A helical minibinder against a bacteriocin from Quinella sp. 1Q7

Target sequence: MADEKFADEKLTDDELDGVVGGGTMQTIGDSNFLSNRNLIHGQAVDFLSIAFNWNNISKNVDDGWARVGVTCCTVFGSGDNKYWIGGREVSRKEAFAHVLRQQGCSESQIANFDYDGYAGAF

Starting design: SLKKEFRETFRELDNAESPEEALEIAKKYKNYVKEFLEKSSSEKLRKKARNAYFKVMNHYIEKVQELLSQ

Co-folded model of the target and the binder:
Amino acid sequence: MADEKFADEKLTDDELDGVVGGGTMQTIGDSNFLSNRNLIHGQAVDFLSIAFNWNNISKNVDDGWARVGVTCCTVFGSGDNKYWIGGREVSRKEAFAHVLRQQGCSESQIANFDYDGYAGAF
Amino acid sequence: SLKKEFRETFRELDNAESPEEALEIAKKYKNYVKEFLEKSSSEKLRKKARNAYFKVMNHYIEKVQELLSQ
């Protein structure tokens, strides 16, 4: 159905609202985070390339996490990545905070970190 | 419009027959959203554009996964 009178300036439809997540998005964001923290080789990762390079990108992300004591199970698709520290499951935010603490960030810096900037990549 | 392009892109992805076709469809939409964000001064519309982009890209990823598994 073409609803042209609602197609232009007003985007109030639930179709375009809401949170988009999943392991592929999280892995893109993790790759960027770990690269920016100098824990993996700099690698341009975006949505266009990841589907063709999943195995390499996910392995690099898993290895990067392992270097800082985080076990990560990267998930291709819409299921969430999972993270552990010392056998205890932690949230993605806690995994980020763990790295930031290791690198000397204050608790204020950790609290104010732009976690949403690593939800994926544009 | 953002909503019209979103719906059209989803339809095109649903009909894509190769990963390369899906890539070109997704690339076209990324460029559209990039231009939309450059022109828009409304933060509400910019947020919707970013959400639409992420939804399209997630659909693209799922479609390529499907095609590569065939």
């Amino acid at each position: 159905m073409a609803d042209e009178k609602f197609a232009d300036e007003k985007l109030t439809d639930d179709e375009l609202d809401g949170v988009v997540g999943g392991g592929t998005m999280q892995t893109i964001g993790d790759s960027n985070f770990l690269s920016n923290r100098n824990l993996i080789h700099g690698q341009a990762v975006d949505f266009l390339s990841i589907a063709f390079n999943w195995n390499n990108i996910s392995k690099n992300v898993d290895d990067g996490w392992a270097r800082v004591g985080v076990t990560c199970c990267t998930v291709f698709g819409s299921g969430d990545n999972k993270y552990w520290i010392g056998g205890r499951e932690v949230s993605r935010k806690e995994a980020f905070a763990h790295v930031l603490r290791q690198q000397g960030c204050s608790e204020s810096q950790i609290a104010n970190f732009d976690y949403d900037g690593y939800a994926g990549a544009f | 419009s953002l909503k019209k392009e979103f719906r059209e892109t989803f339809r095109e992805l649903d009909n894509a027959e190769s990963p390369e076709e899906a890539l070109e469809i997704a690339k076209k939409y990324k460029n559209y959203v990039k231009e939309f964000l450059e022109k828009s001064s409304s933060e509400k519309l910019r947020k919707k554009a970013r959400n639409a982009y992420f939804k399209v890209m997630n659909h693209y990823i799922e479609k390529v996964q499907e095609l590569l598994s065939q």

The design is a 70-residue minibinder of three helices. No binding is measured here; every structure and effect is a prediction. Helix 1 lies along the target's acidic loop, with binder Phe6 against target Glu15 and Leu16. Helix 2 meets target Leu48, Phe52 and Phe122. Helix 3 runs from target Leu11 and Asp17, past Val20 and Met25, to a hydrophobic patch around Phe47, Ala51 and Phe76. All mutations are in the binder, and each trial is compared with the parent sequence, the best design up to that point.

Trial 1. Phe54→Tyr is predicted to be harmless, with no real change. The helix 3 phenylalanine lies against target Val20, Met25 and Phe47. Tyrosine keeps Met25 and trades the others for Gly120, and its hydroxyl gains no hydrogen bond. The parent sequence stays.

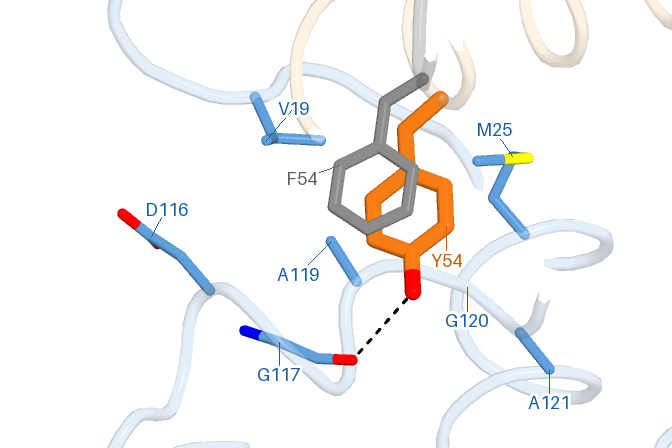
Phe54→Tyr near target Met25 and Gly120, with the old side chain gray, the new one orange and target residues blue. Only one of the repeated predictions is pictured each time, with dashes for its possible hydrogen bonds; the discussion ignores those that don't recur across predictions.

Trial 2. Lys48→Arg, Asn58→Leu and Ile61→Val, all in helix 3, are together predicted to be harmless but no improvement. Arg48 preserves the salt bridge to target Asp17 while letting go of Leu11. Leu58 reaches target Thr24, and Val61 exchanges Thr24 and Phe47 for Ala51. Binder Val33, Leu37 and Tyr53 all lose target Phe122, so gains and losses may cancel. None of the mutations is kept.

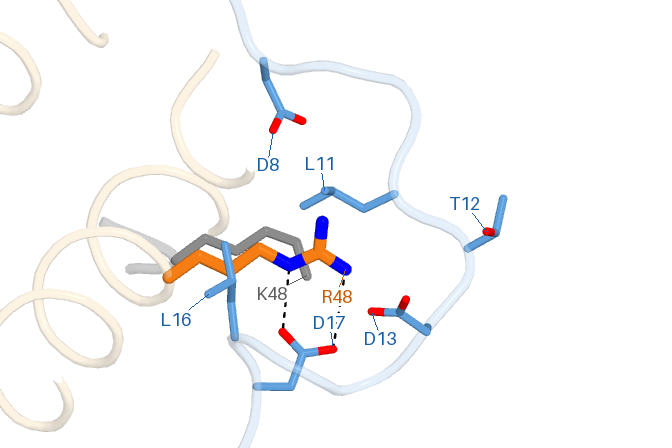
Lys48→Arg beside target Leu11 and Asp17.

Trial 3. Ile61→Val alone is predicted to be very helpful. Isoleucine touches target Thr24, Phe47 and Phe76; valine holds Thr24 and Phe76 and meets Ala51 in place of Phe47. One carbon smaller but still branched and nonpolar, it may let helix 3 settle more comfortably, a benefit perhaps masked by its companions in trial 2. The contacts alone do not explain so large a gain. Val61 enters the parent sequence.

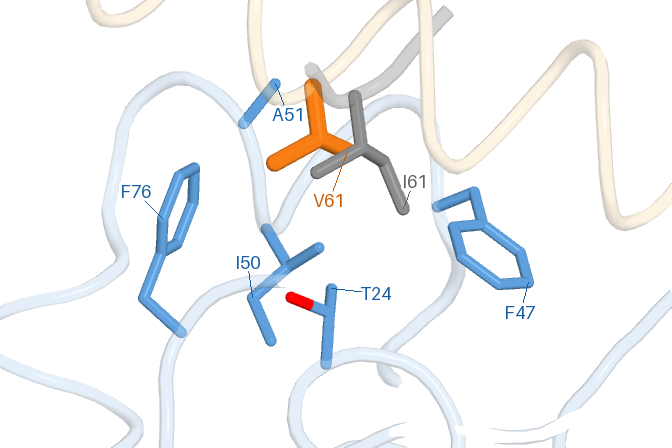
Ile61→Val among target Thr24, Phe47, Ala51 and Phe76.

Trial 4. The combination of Lys48→Arg, Phe54→Leu and Leu68→Lys is predicted to be helpful. Arg48 keeps the pairing with target Asp17. Leu54 retains target Val20, Met25 and Phe47 and adds Ala121, so this site does not need a ring. Position 68 only grazes the target either way. Farther off, binder Ser1, Leu2 and Tyr32 gain hydrogen bonds to target Glu4, Glu9 and Lys5, respectively. The credit cannot be divided, and all three mutations are carried forward.

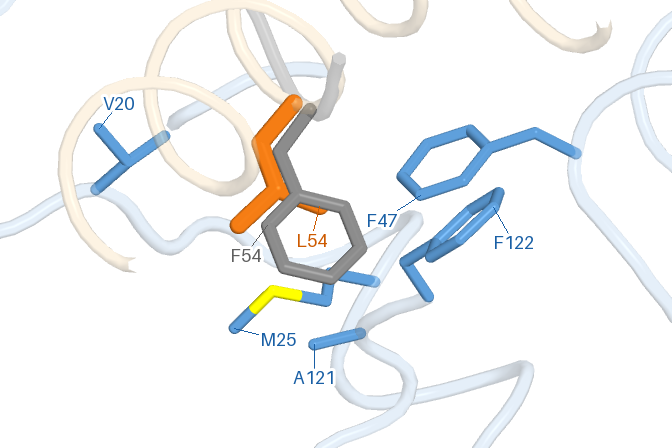
Phe54→Leu among target Val20, Met25, Phe47 and Ala121.

Trial 5. Arg7→His, Glu35→Met and Glu62→Thr leave things about level and are predicted to be harmless. In helix 1, His7 replaces the salt bridge to target Glu15 with a hydrogen bond, which may be an adequate substitute. In helix 2, Met35 gives up the glutamate's contact with target Phe6, while position 62 stays marginal. The parent sequence is unchanged.

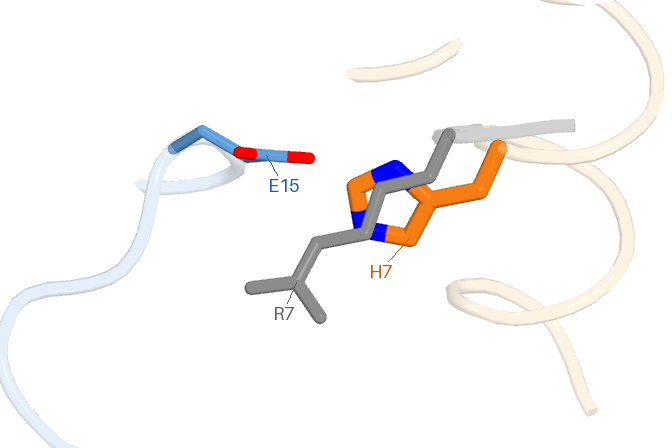
Arg7→His opposite target Glu15.

Trial 6. Glu35→Asn with Tyr60→Phe is predicted to be harmful. The shorter Asn35 no longer reaches target Phe6. In helix 3, Phe60 still covers target Leu48 and Ala51 but lacks the hydroxyl that bonds to the Leu48 backbone. Binder Tyr32 also releases target Lys5. Either mutation could be responsible, and both are dropped.

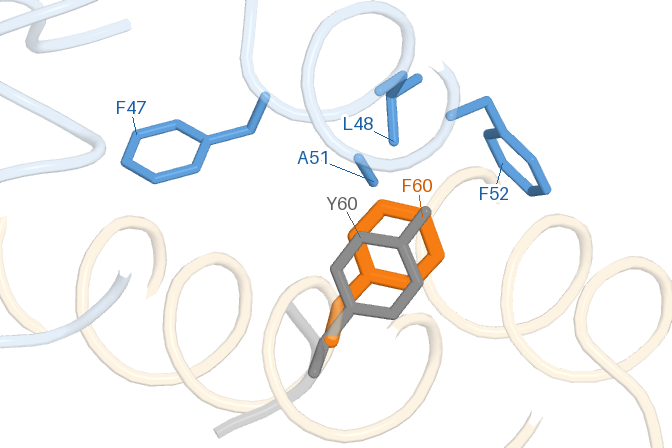
Tyr60→Phe beside target Leu48 and Ala51.

Trial 7. Glu35→Asp, Lys39→Leu and Lys47→Arg are predicted to be very harmful as a set. Asp35 loses target Phe6, although Leu39 maintains the lysine's contact with that ring. Arg47 has no stable partner, where lysine only brushes target Gly18. Binder Tyr32 loses its backbone hydrogen bond to target Lys5 and its contact with Phe6. A looser hold on this segment may contribute, but similar losses are tolerated in trial 5. The set is discarded.

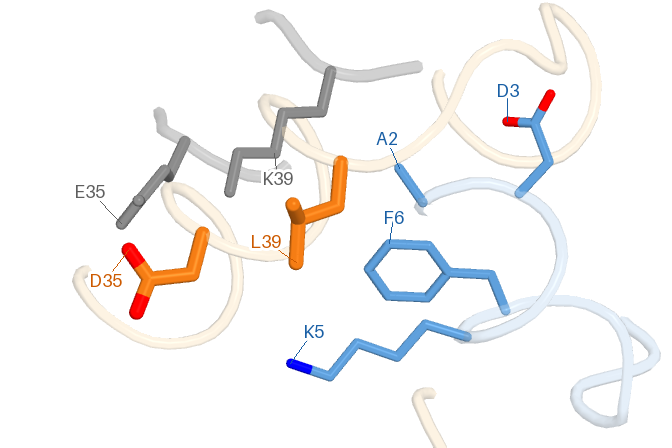
Lys39→Leu and Glu35→Asp near target Lys5 and Phe6.

Trial 8. On its own, Asn58→Leu is predicted to be harmful. Asparagine sits lightly among target Val20, Gly21, Thr24, Phe47 and Gly77. Leucine makes firmer contact with Phe47, but binder Asn51 loses target Val20 and binder Leu2 loses its hydrogen bond to target Glu9. A small polar side chain may better suit the exposed backbone of these glycines. Asn58 stays.

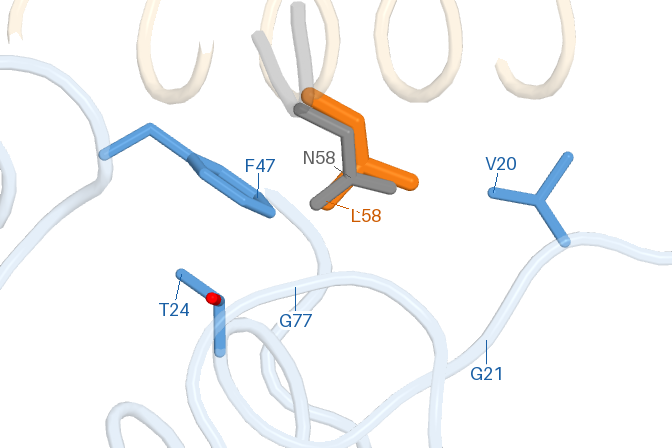
Asn58→Leu among target Val20, Gly21, Thr24, Phe47 and Gly77.

Trial 9. Phe6→Leu, Leu23→Lys and Met57→Leu are together predicted to be very harmful. No reliable bound arrangement emerges, so only the old contacts can be read. Binder Phe6 rests on target Glu15 and Leu16, Leu23 on target Leu48 and Phe52, and Met57 on target Phe47 and Leu48. Placing a charge against the hydrophobic patch at position 23 is a plausible cause, though all three helices change at once. The parent sequence stands.

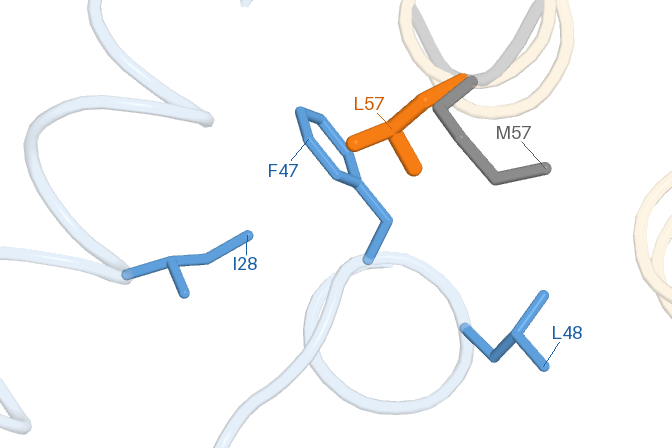
Met57→Leu near target Phe47 and Leu48, with the variant laid onto the parent's pose.

Trial 10. For Tyr32→Trp with Asn58→Leu, the predicted effect is very harmful. In helix 2, tyrosine lies against target Lys5 and Phe6 and hydrogen-bonds to the Lys5 backbone; the bulkier tryptophan holds neither. Leu58 now meets target Thr24. The drop exceeds that for Leu58 alone, suggesting that tryptophan adds a cost of its own. Neither is retained.

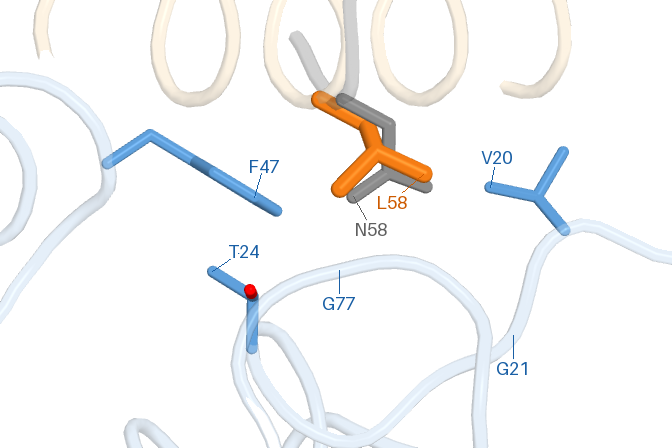
Asn58→Leu near target Gly21, Thr24 and Phe47.

Trial 11. Phe6→His, Ala52→Tyr and Gln65→Tyr are predicted to be very harmful. The more polar His6 leaves target Glu15 and Leu16, and its helix 1 neighbors Leu2 and Arg7 lose target Leu16 and Glu15, respectively. In helix 3, Tyr52 reaches target Leu11, where alanine just skims Leu16. Tyr65 keeps target Phe76 but loses the glutamine's hydrogen bond to the Ala51 backbone. The larger rings evidently do not compensate, and the mutations are set aside.

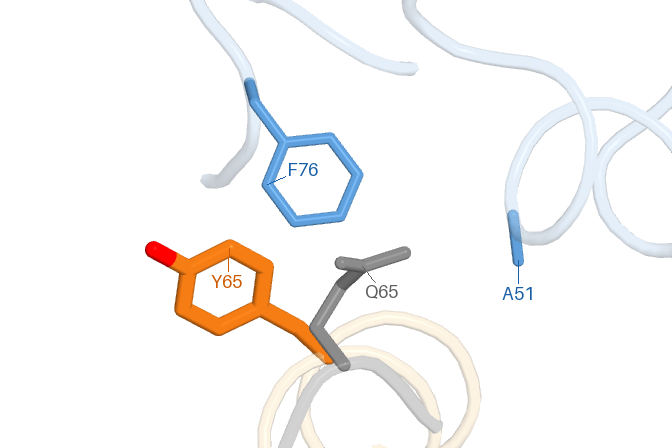
Gln65→Tyr beside target Ala51 and Phe76.

Trial 12. The pair Arg7→Asn and Gln65→Leu is predicted to be very harmful. Short, neutral Asn7 forfeits target Glu15 altogether, unlike the histidine of trial 5. Leu65 stays against target Phe76 but has no side-chain donor for the Ala51 backbone. Losing polar anchors at both ends of the interface may explain the decline. The parent sequence is kept.

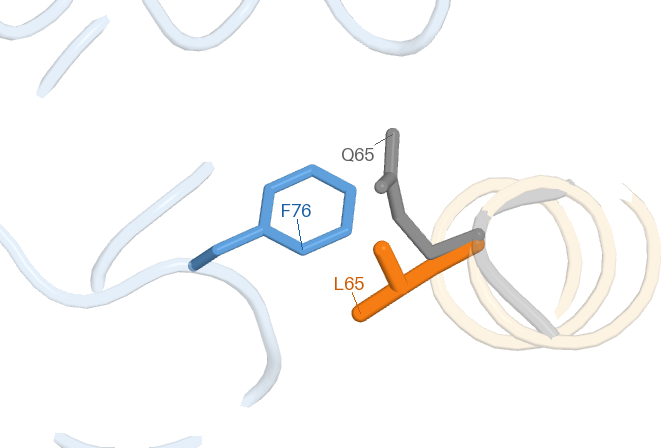
Gln65→Leu beside target Phe76, with the old binder laid onto the new pose.

Trial 13. Arg46→Lys, Asn58→Leu and Lys68→Leu are predicted to be harmless, with no net gain. Position 46 stays off the target, and position 68 only skirts target Ala51 and Phe52. Leu58 meets target Phe47 as in trial 8, but the losses elsewhere do not recur. Its cost seems to depend on context, for reasons the contacts leave unclear. Nothing is carried forward.

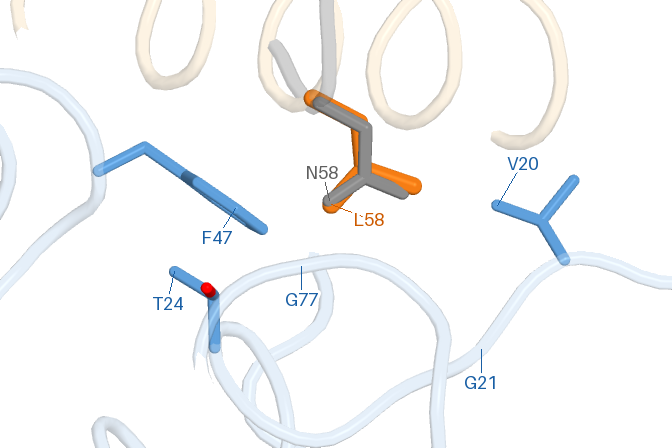
Asn58→Leu near target Thr24, Phe47 and Gly77.

Trial 14. Taken together, Lys3→Gln, Lys55→Phe and Val64→Tyr are predicted to be very harmful. The variant cannot be placed on the target with confidence. In the parent sequence, Lys3 hovers by the acidic loop, Lys55 hydrogen-bonds to the target's Glu15 backbone and touches Val20, and Val64 fits against target Ala51 and Phe52. Removing positive charge and introducing large rings could both hurt. All three are rejected.

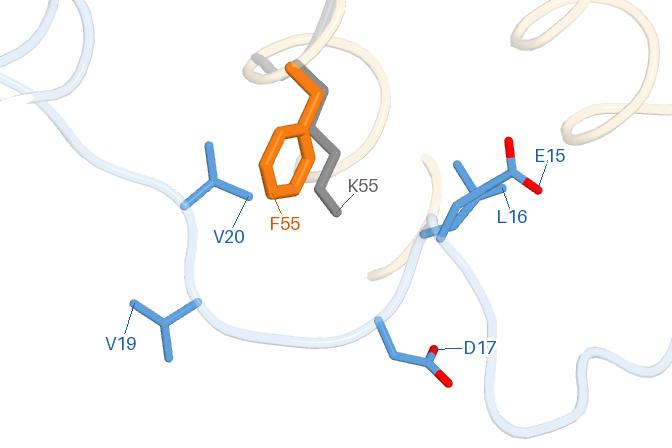
Lys55→Phe near target Glu15, Asp17 and Val20, with the variant laid onto the parent's pose.

Trial 15. Ser1→Arg, Lys3→Leu and Phe6→His are jointly predicted to be very harmful. Arg1 forms a salt bridge with target Asp3 but gives up the serine's hydrogen bonds to Glu4 and Glu9. Leu3 settles against target Leu11 and Leu16, while His6 keeps Leu16 and loses Glu15. Binder Tyr32 and Lys39 also release target Lys5 and Phe6, suggesting that the new contacts come at the expense of that segment. The parent sequence remains.

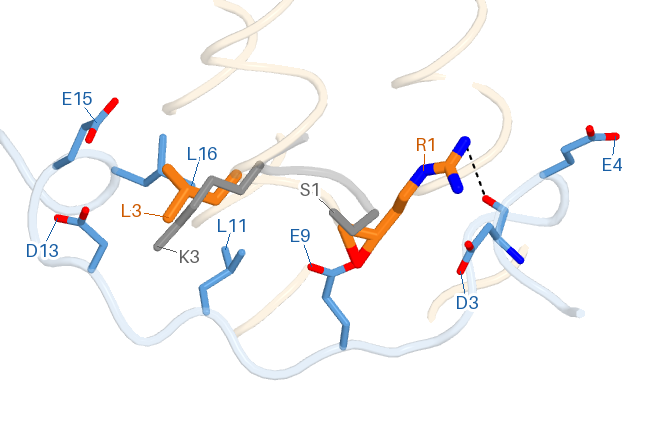
Lys3→Leu and Ser1→Arg near target Asp3, Glu9, Leu11 and Leu16.

Trial 16. Leu54→Arg with Tyr60→Phe is predicted to be helpful. Arginine's aliphatic stem keeps target Val20 and Met25, and the residue gains hydrogen bonds to the Val20 and Phe122 backbones while giving up Phe47 and Ala121. Binder Asn58 and Tyr53 pick up those two, and Arg50 gains target Phe122. Phe60 again keeps target Leu48 and Ala51 without the hydrogen bond. Arg54 is the likelier source of the gain, but is never tested alone. Both mutations are kept.

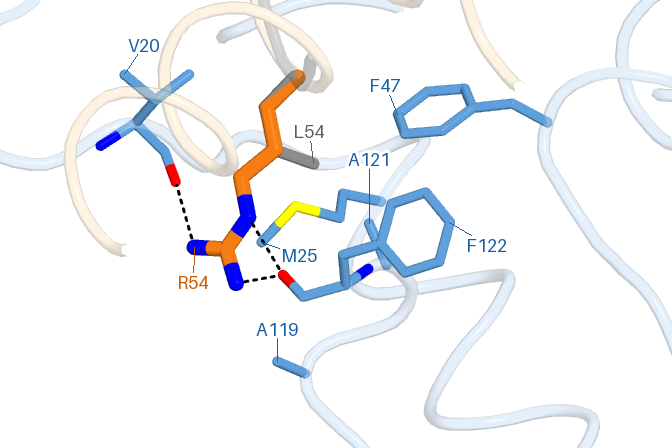
Leu54→Arg among target Val20, Met25, Phe47 and Phe122.

The best design comes from trial 16 and is predicted to be far better than the start, with a confidently modelled interface. It carries Lys48→Arg, Phe54→Arg, Tyr60→Phe, Ile61→Val and Leu68→Lys.

Final design: SLKKEFRETFRELDNAESPEEALEIAKKYKNYVKEFLEKSSSEKLRKRARNAYRKVMNHFVEKVQELKSQ

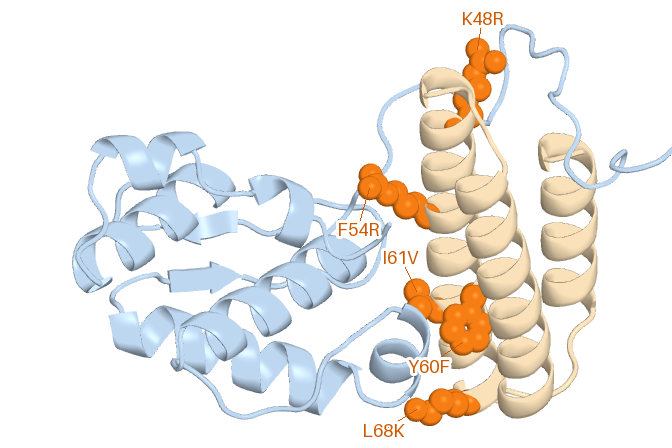
The final complex, with the target pale blue, the binder pale orange and side chains that differ from the start as orange spheres.

The predictions favor close-fitting nonpolar side chains over the target's Phe47, Leu48, Ala51, Phe52 and Phe76: binder Leu23, Met57, a ring at 60, Val64 and, best supported, valine over isoleucine at 61. Along the acidic loop they favor binder Phe6 against target Leu16, a hydrogen-bond donor at 7 that reaches target Glu15, and positive residues at 48 and 55. Binder Tyr32 holds target Lys5 and Phe6. Where target backbone is exposed, the favored residues are Arg54, which combines a nonpolar stem with a polar tip, and the amides Asn58 and Gln65.

The predictions argue against leucine at 58, which never yields an improvement, and tryptophan at 32. Replacing binder Phe6 or Gln65, shortening Glu35, putting a charge at 23 or adding rings at 52, 55 or 64 also accompanies poorer designs, though these changes appear only in combinations, so their individual costs remain uncertain.